Q: The target is a regulator of ribonuclease activity B domain-containing protein from Alteromonadaceae.

Target sequence: MLGIDTFPEDDQTSQILAEMAESGIDLSQEMKIDFIGAFEFKETAEEAIKIVESLVISGRQFETVKLAKPEFGGGVELIASLTLVPTQEVITEIDDAFTTCIENLRGYSDGWGVELEM

Starting minibinder: MRELVRRLRPLADSYTVEVYYERGTLVIIVIRHLPGGGRAIIRYYEDEYGAPMYVSLRRPRRHR

Folding the sequences together gives this model.
Amino acid sequence: MLGIDTFPEDDQTSQILAEMAESGIDLSQEMKIDFIGAFEFKETAEEAIKIVESLVISGRQFETVKLAKPEFGGGVELIASLTLVPTQEVITEIDDAFTTCIENLRGYSDGWGVELEM
Amino acid sequence: MRELVRRLRPLADSYTVEVYYERGTLVIIVIRHLPGGGRAIIRYYEDEYGAPMYVSLRRPRRHR
Repeated sequence: MLGIDTFPEDDQTSQILAEMAESGIDLSQEMKIDFIGAFEFKETAEEAIKIVESLVISGRQFETVKLAKPEFGGGVELIASLTLVPTQEVITEIDDAFTTCIENLRGYSDGWGVELEM
Repeated sequence: MRELVRRLRPLADSYTVEVYYERGTLVIIVIRHLPGGGRAIIRYYEDEYGAPMYVSLRRPRRHR
């Protein structure tokens, strides 16, 4: 169909959410959404935990912030999670604030994820 | 450490299928490469409790 060569990530977020709904996933319920930051050094990621835990975005705070090993490669991932109804607007708003925070801490904001049971 | 079992690429699509064996669990990852370098990723875990799915949207890999 039409390509999306230069669209912002929030357009891709809407596309992924629509595909989830088309696959039968009920997006009207609260889900645990992960926001993922990548750090080169564990010490830097550890320092970021309390700062990310303190972040408030339109009255929301992350419910858990933890470190994990990346899927491949080196470094450390910081995973900040909260439970909410996943809309494009809410995900984009939180992702923007998370990204600003992570980049100020010398990390890389790598995106978001959600665990589903199919 | 994750051990790559297999990587597959359809010739006509921008998909990658990777199969890993990680701590006794088979992990199947379907990666759709998006315009701009991002990735839509579906991860399946085959374990004793079923096969949960993880959907994520990841930004381009840093390569500068």

A: All structures and binding effects discussed here are computed predictions, not measurements.

Q: Round 1 makes the binder edit V19A. What happens?

A: Predicted binding is essentially unchanged. Neither valine nor alanine at this site in the first strand keeps a contact with the target. The starting design remains the parent, the best design so far.

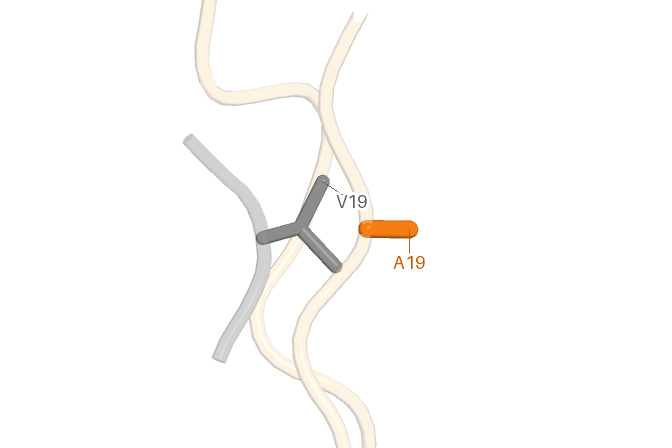
V19A, with no target residue near enough to draw; close-ups show old side chains in gray, new ones in orange and target residues in blue. The close-ups each come from a single predicted structure, whose polar contacts are dashed; the text counts only contacts that most of the models share.

Q: What does A40L/S56W do in round 2?

A: It brings a large predicted loss and is dropped. Binder A40, in the third strand, only grazes target I16, while S56, in the fourth, grazes target W112 and G113. The variant cannot be placed reliably. Crowding by a larger side chain is plausible, but neither edit can be singled out.

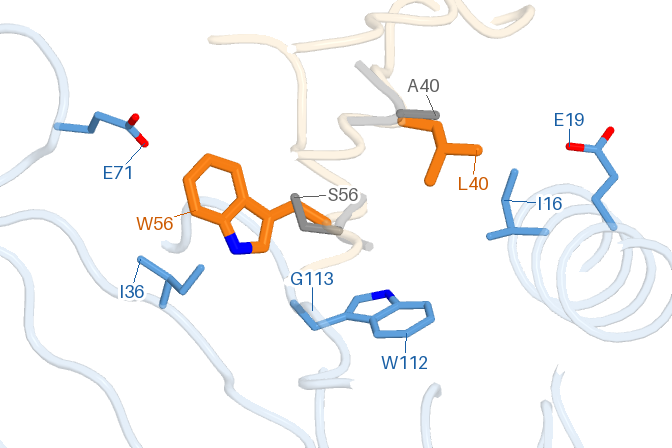
S56W and A40L with target I16, E19, I36, E71, W112 and G113.

Q: And P35S/R43K/M53N in round 3?

A: The prediction holds level, so the parent stays. Loop position 35 keeps its backbone hydrogen bond to target Q12, but the third-strand salt bridge from R43 to target E71 disappears. In the fourth strand, N53 gives up methionine's packing against target L116 and M118 while retaining the backbone bond to L116. Binder P52 now leans on L116, perhaps compensating.

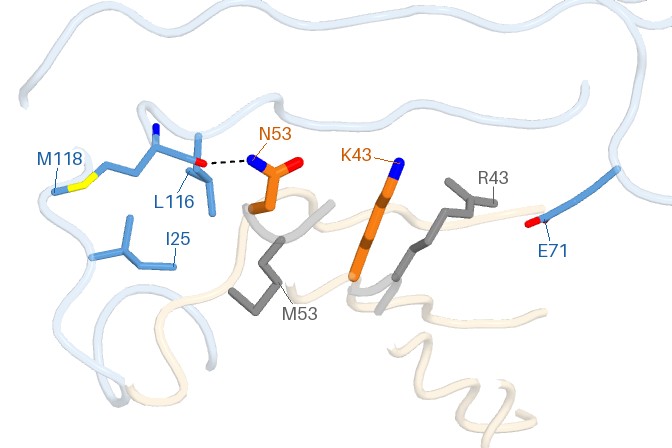
M53N and R43K with target I25, E71, L116 and M118.

Q: Round 4 tries R43Y/P52R/S56W. How does it fare?

A: This is a predicted gain and becomes the parent. Unlike the small serine, W56 lies against target I36, D110 and W112 and hydrogen-bonds to the D110 backbone. A broad ring with a hydrogen-bond donor plausibly suits that partly greasy, partly polar surface. Nearby, R52 adds a salt bridge to target E115, while Y43 gives up the one to E71. The credit belongs to the set, though W56 is evidently tolerable, which casts suspicion on A40L or its combination with W56 in round 2.

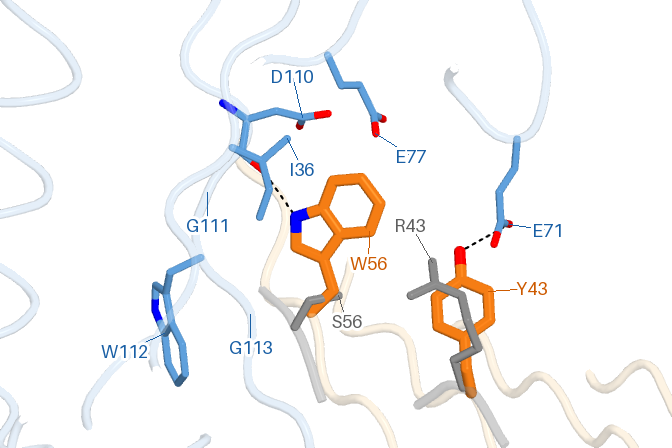
S56W and R43Y with target I36, E71, E77, D110, G111, W112 and G113.

Q: What about L57Q/R61K in round 5?

A: A predicted loss rules it out. Binder L57, in the fourth strand, nestles among target Q12, T13, I16 and W112. Glutamine keeps the backbone pairing with W112 and adds hydrogen bonds to T13 and W112, but these may not repay the cost of burying a polar group. Loop position 61 only brushes target Y108 with either residue.

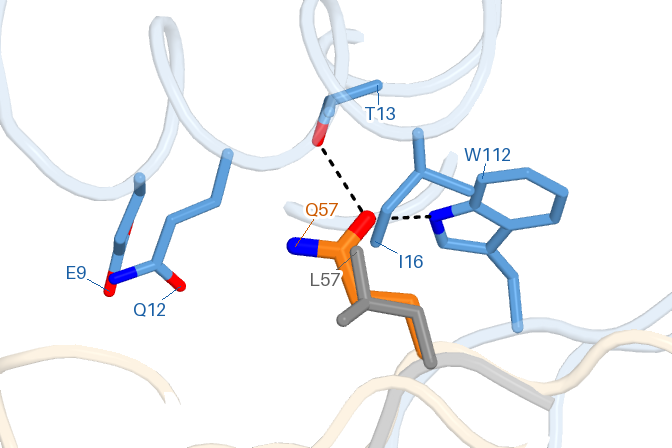
L57Q with target E9, Q12, T13, I16 and W112.

Q: Round 6 combines L11N/Y45F/P60S. What is the result?

A: The predicted loss is large, and the parent stands. Binder L11, in the helix, and Y45, in the third strand, have only glancing contact with target E19 and E71 respectively. Loop residue P60 bonds through its backbone to target Y108. No trustworthy complex emerges for the variant, so the cause is unclear.

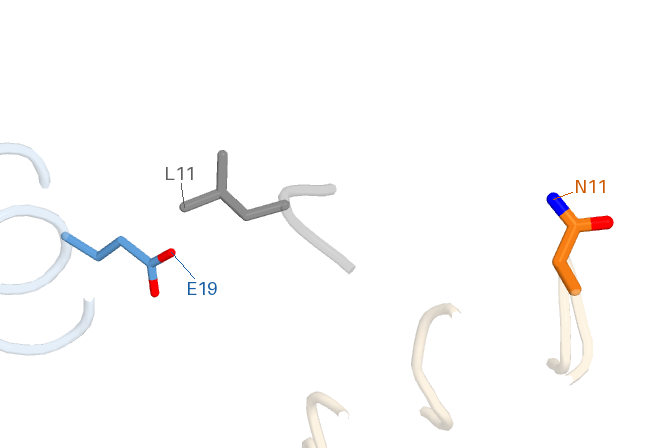
L11N beside target E19, with the variant laid onto the earlier design's pose.

Q: Round 7 applies V19A to the current parent. What follows?

A: Again there is no appreciable predicted change, and it is not kept. Position 19 still makes no lasting contact with the target.

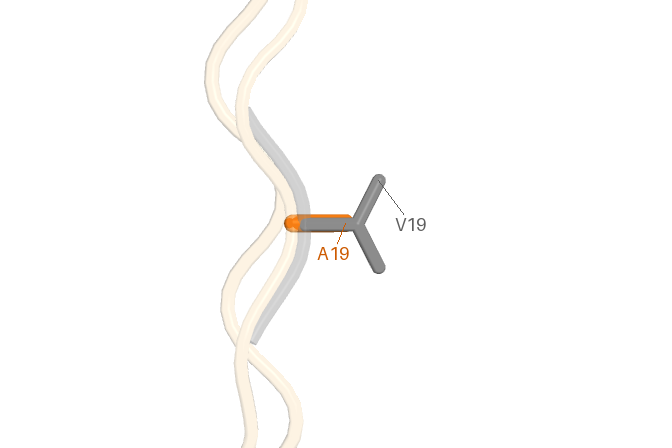
V19A, with no target residue within drawing range.

Q: How does R7Q/L8F/Y43R do in round 8?

A: It is discarded with a large predicted loss. Helix residues R7 and L8 lose their faint contacts with target E22 and E19, and restoring R43 does not restore its salt bridge to target E71. Elsewhere, binder Y54 trades its hydrogen bond to target D34 for one to E115 and comes away from G113 and V114. That suggests a disturbed fourth strand, without showing which edit is responsible.

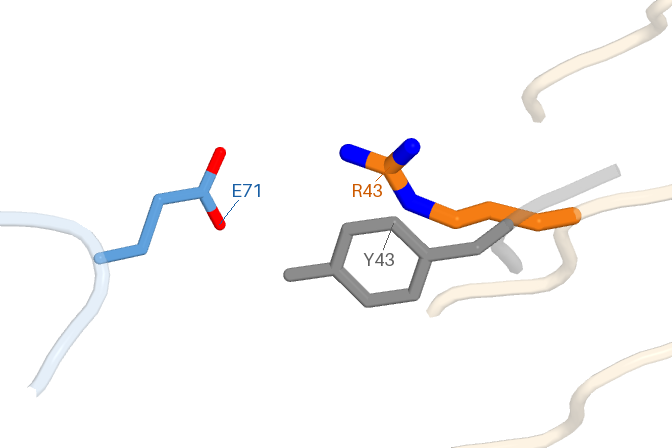
Y43R with target E71.

Q: And P35Q/W56L in round 9?

A: Here the prediction shows a large loss, so the parent is retained. Q35 preserves the backbone bond to target Q12. L56, however, only skims target I36, W112 and G113 and cannot supply tryptophan's hydrogen bond to D110, while binder L57 loses contact with target I16. Removing the ring is the likelier cause, although it is not tested alone.

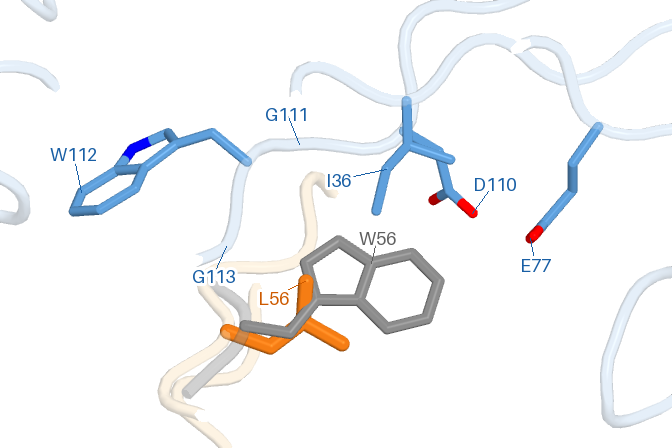
W56L with target I36, E77, D110, G111, W112 and G113.

Q: Round 10 makes the single edit R58N. What does it do?

A: It causes a large predicted loss and is set aside. Binder R58 ends the fourth strand with a salt bridge to target D110. With asparagine, the binding arrangement becomes uncertain, so the reason is too. Beyond removing the charge, asparagine is short and favors strands poorly, which might unsettle this segment.

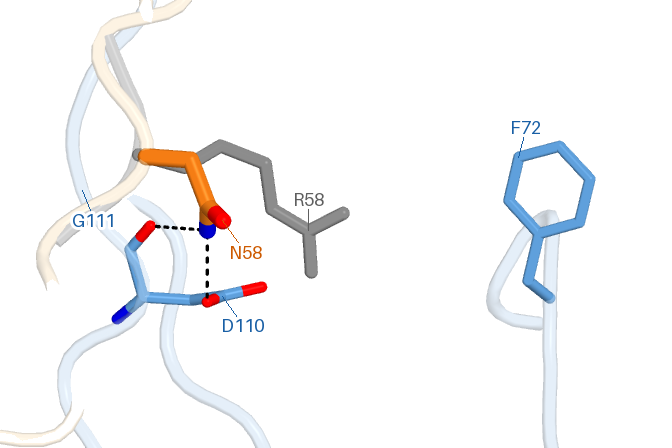
R58N with target F72, D110 and G111.

Q: What comes of T25A in round 11?

A: A large predicted loss, and the parent stays. Neither residue at this second-strand site holds a target contact, yet binder Y54 again loses its bond to target D34 and its packing against G113 and V114. Threonine may support the binder's own sheet, but the contacts offer no direct explanation.

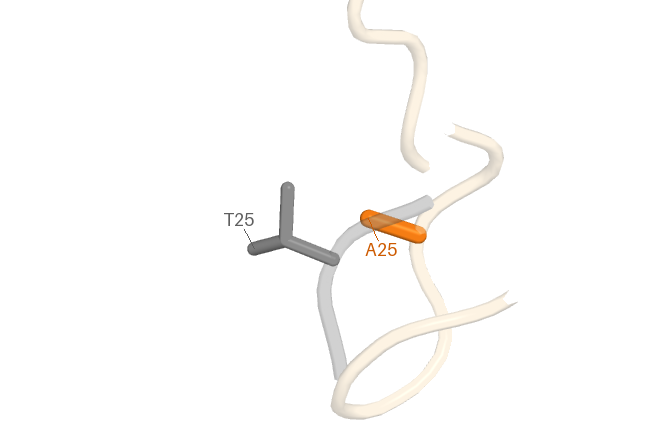
T25A, with no target residue close enough to show.

Q: Round 12 tries L11R/Y45S/L57K. How does it compare?

A: It is rejected as a predicted loss. Positions 11 and 45 lose their light contacts. K57 reaches target E9 for a salt bridge and still lies against I16 and W112, but no longer against Q12 and T13. Together with round 5, this suggests the site prefers a nonpolar side chain, though both rounds include other edits.

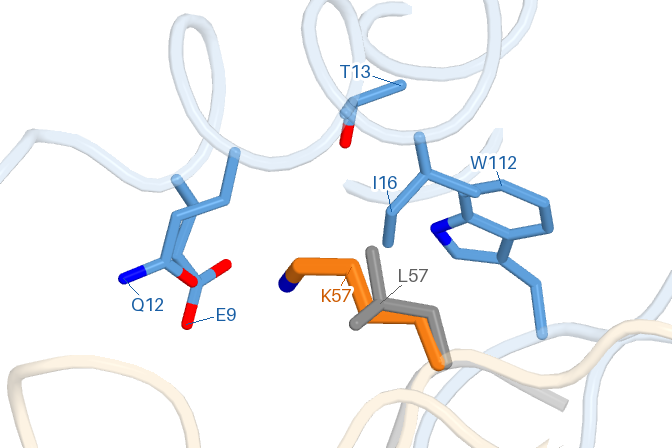
L57K with target E9, Q12, T13, I16 and W112.

Q: What about R32L in round 13?

A: It yields a predicted gain and is carried forward. The second-strand arginine has a salt bridge to target E19, whereas leucine has no persistent target contact. The new contacts come from the binder's helix: E3 meets target S23, L4 meets M20, and R7 meets E19. Replacing the long, charged side chain may let the helix settle against the target's helix, apparently outweighing the lost bridge.

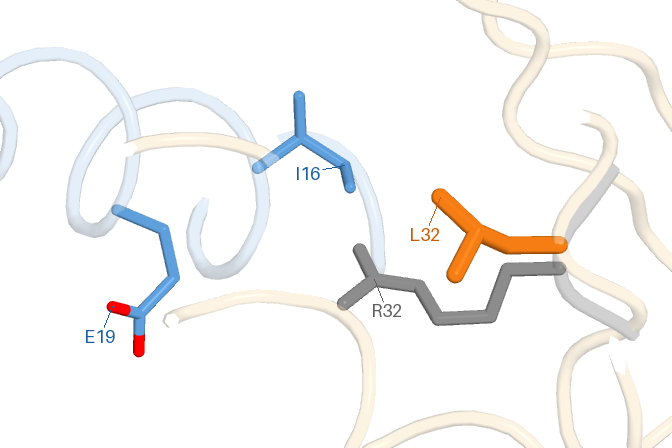
R32L with target I16 and E19.

Q: Round 14 pairs L8A/R59Y. What is the outcome?

A: Predicted binding is about even, leaving the parent in place. A8 keeps leucine's contact with target E19 but not with I16. In the loop, R59 has a salt bridge to target D95 and hydrogen bonds to S109. Tyrosine instead hydrogen-bonds to D95 and rests against it, G111 and W112. Ring packing may replace the charged interaction, or the edits may offset each other.

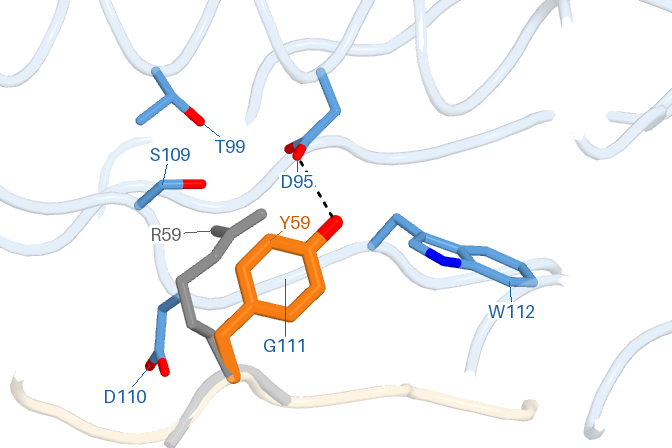
R59Y with target D95, T99, S109, D110, G111 and W112.

Q: And R58I in round 15?

A: It makes little predicted difference and is not adopted. Isoleucine replaces the salt bridge to target D110 with packing. Binder R59 loses its bonds to target S109, while R61 gains contact with target Y108. The charge at 58 thus seems dispensable in this parent. Isoleucine's preference for strands may explain why it is tolerated where asparagine is not.

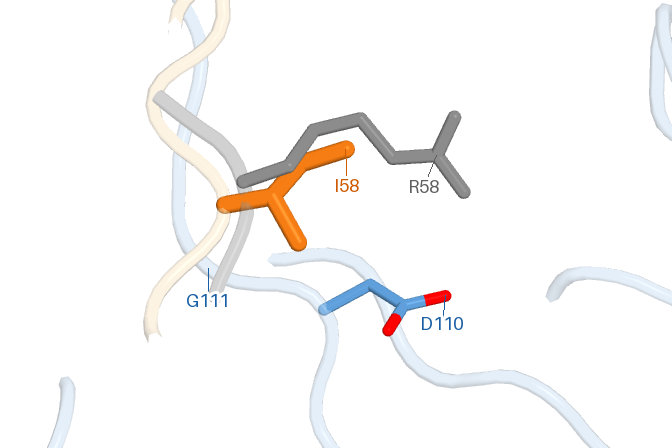
R58I with target D110 and G111.

Q: How does L34Y fare in round 16?

A: The result is a predicted loss, so leucine stays. Binder L34, in the second strand, sits against target Q12, while tyrosine makes only marginal contact with Q12 and I16. Its rigid ring probably fits less well beside the target helix.

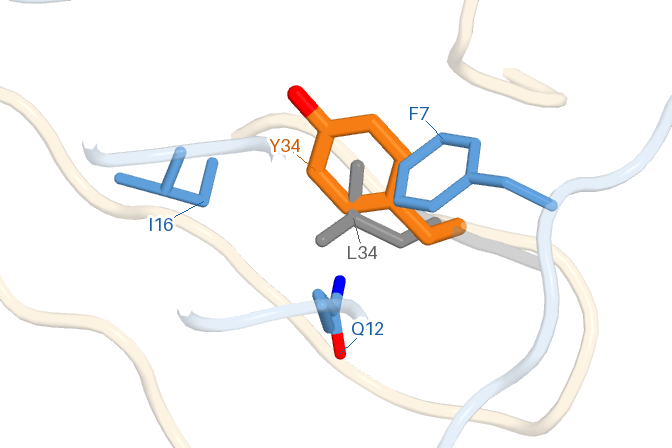
L34Y with target F7, Q12 and I16.

Q: Round 17 makes L34M/G38N. What happens?

A: The pair gives a predicted gain and becomes the parent. Flexible M34 maintains the packing against target Q12. In the third strand, N38 hydrogen-bonds to Q12, which glycine hardly reaches; two amide side chains are natural partners. Binder R59 also gains a salt bridge to target E9, while L57 loses contact with T13. Neither edit is isolated.

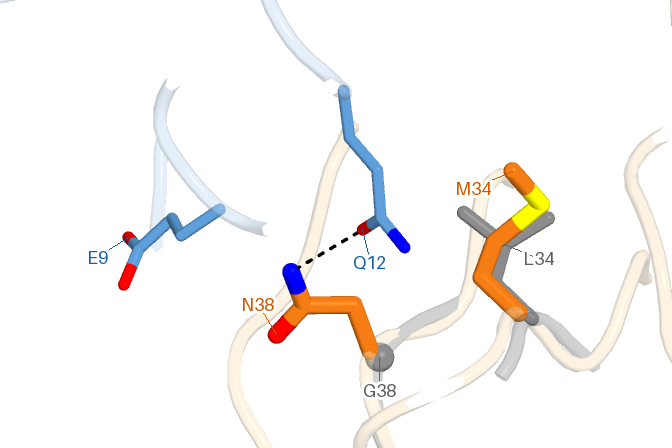
L34M and G38N with target E9 and Q12.

Q: What does R7Q/P35M do in round 18?

A: It produces a predicted loss and is not kept. Q7 still lies along target E19, E22 and S23 but lacks arginine's salt bridge to E19. M35 keeps the backbone bond to target Q12, and binder R59 loses its bridge to E9. The missing charge pairs may be responsible, though removing proline could also loosen the loop.

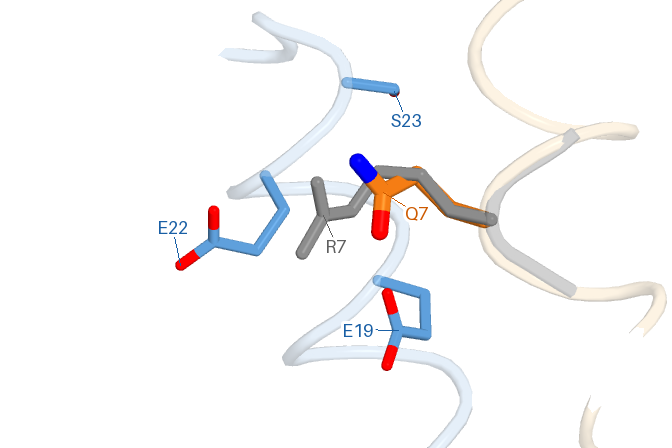
R7Q with target E19, E22 and S23.

Q: Which design is best overall?

A: The round 17 design, carrying R32L/L34M/G38N/R43Y/P52R/S56W, shows a large predicted gain over the start, with a confidently modelled interface.

Final sequence: MRELVRRLRPLADSYTVEVYYERGTLVIIVILHMPGGNRAIIYYYEDEYGARMYVWLRRPRRHR

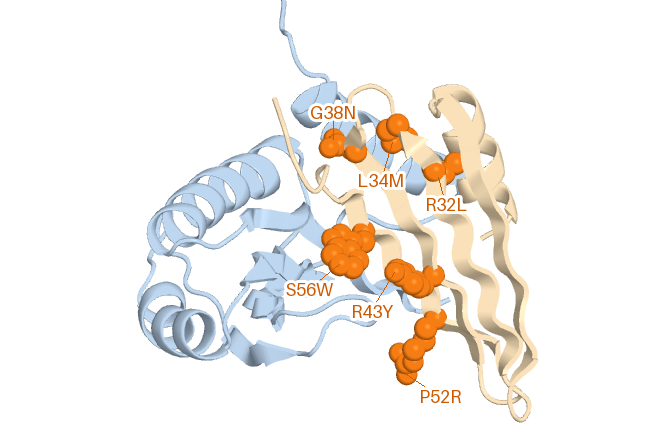
The final complex, with the target pale blue, the binder pale orange and side chains that differ from the start as orange spheres.

Q: What does this target want from a binder?

A: The predictions favor a strand, binder positions 51 to 57, whose backbone pairs with target W112, V114, L116 and M118. Along it they favor Y54 bonding to target D34, tryptophan at 56 covering I36, D110 and W112, and leucine at 57 against I16 and W112.

The target's helix is met by binder L4 and L8 for packing and by R7 for a salt bridge to E19, with leucine preferred to arginine at 32. Target Q12 suits a flexible nonpolar residue at 34 together with asparagine at 38. Arginines at 58, 59 and 61 complement target D110, D95 and E9, although isoleucine at 58 and tyrosine at 59 appear acceptable.

The predictions disfavor asparagine at 58, tyrosine at 34 and alanine at 25, even though that last site lies off the interface. Less certainly, since other edits accompany them, they argue against shrinking W56, making 57 polar, enlarging A40 or removing the charge at 7.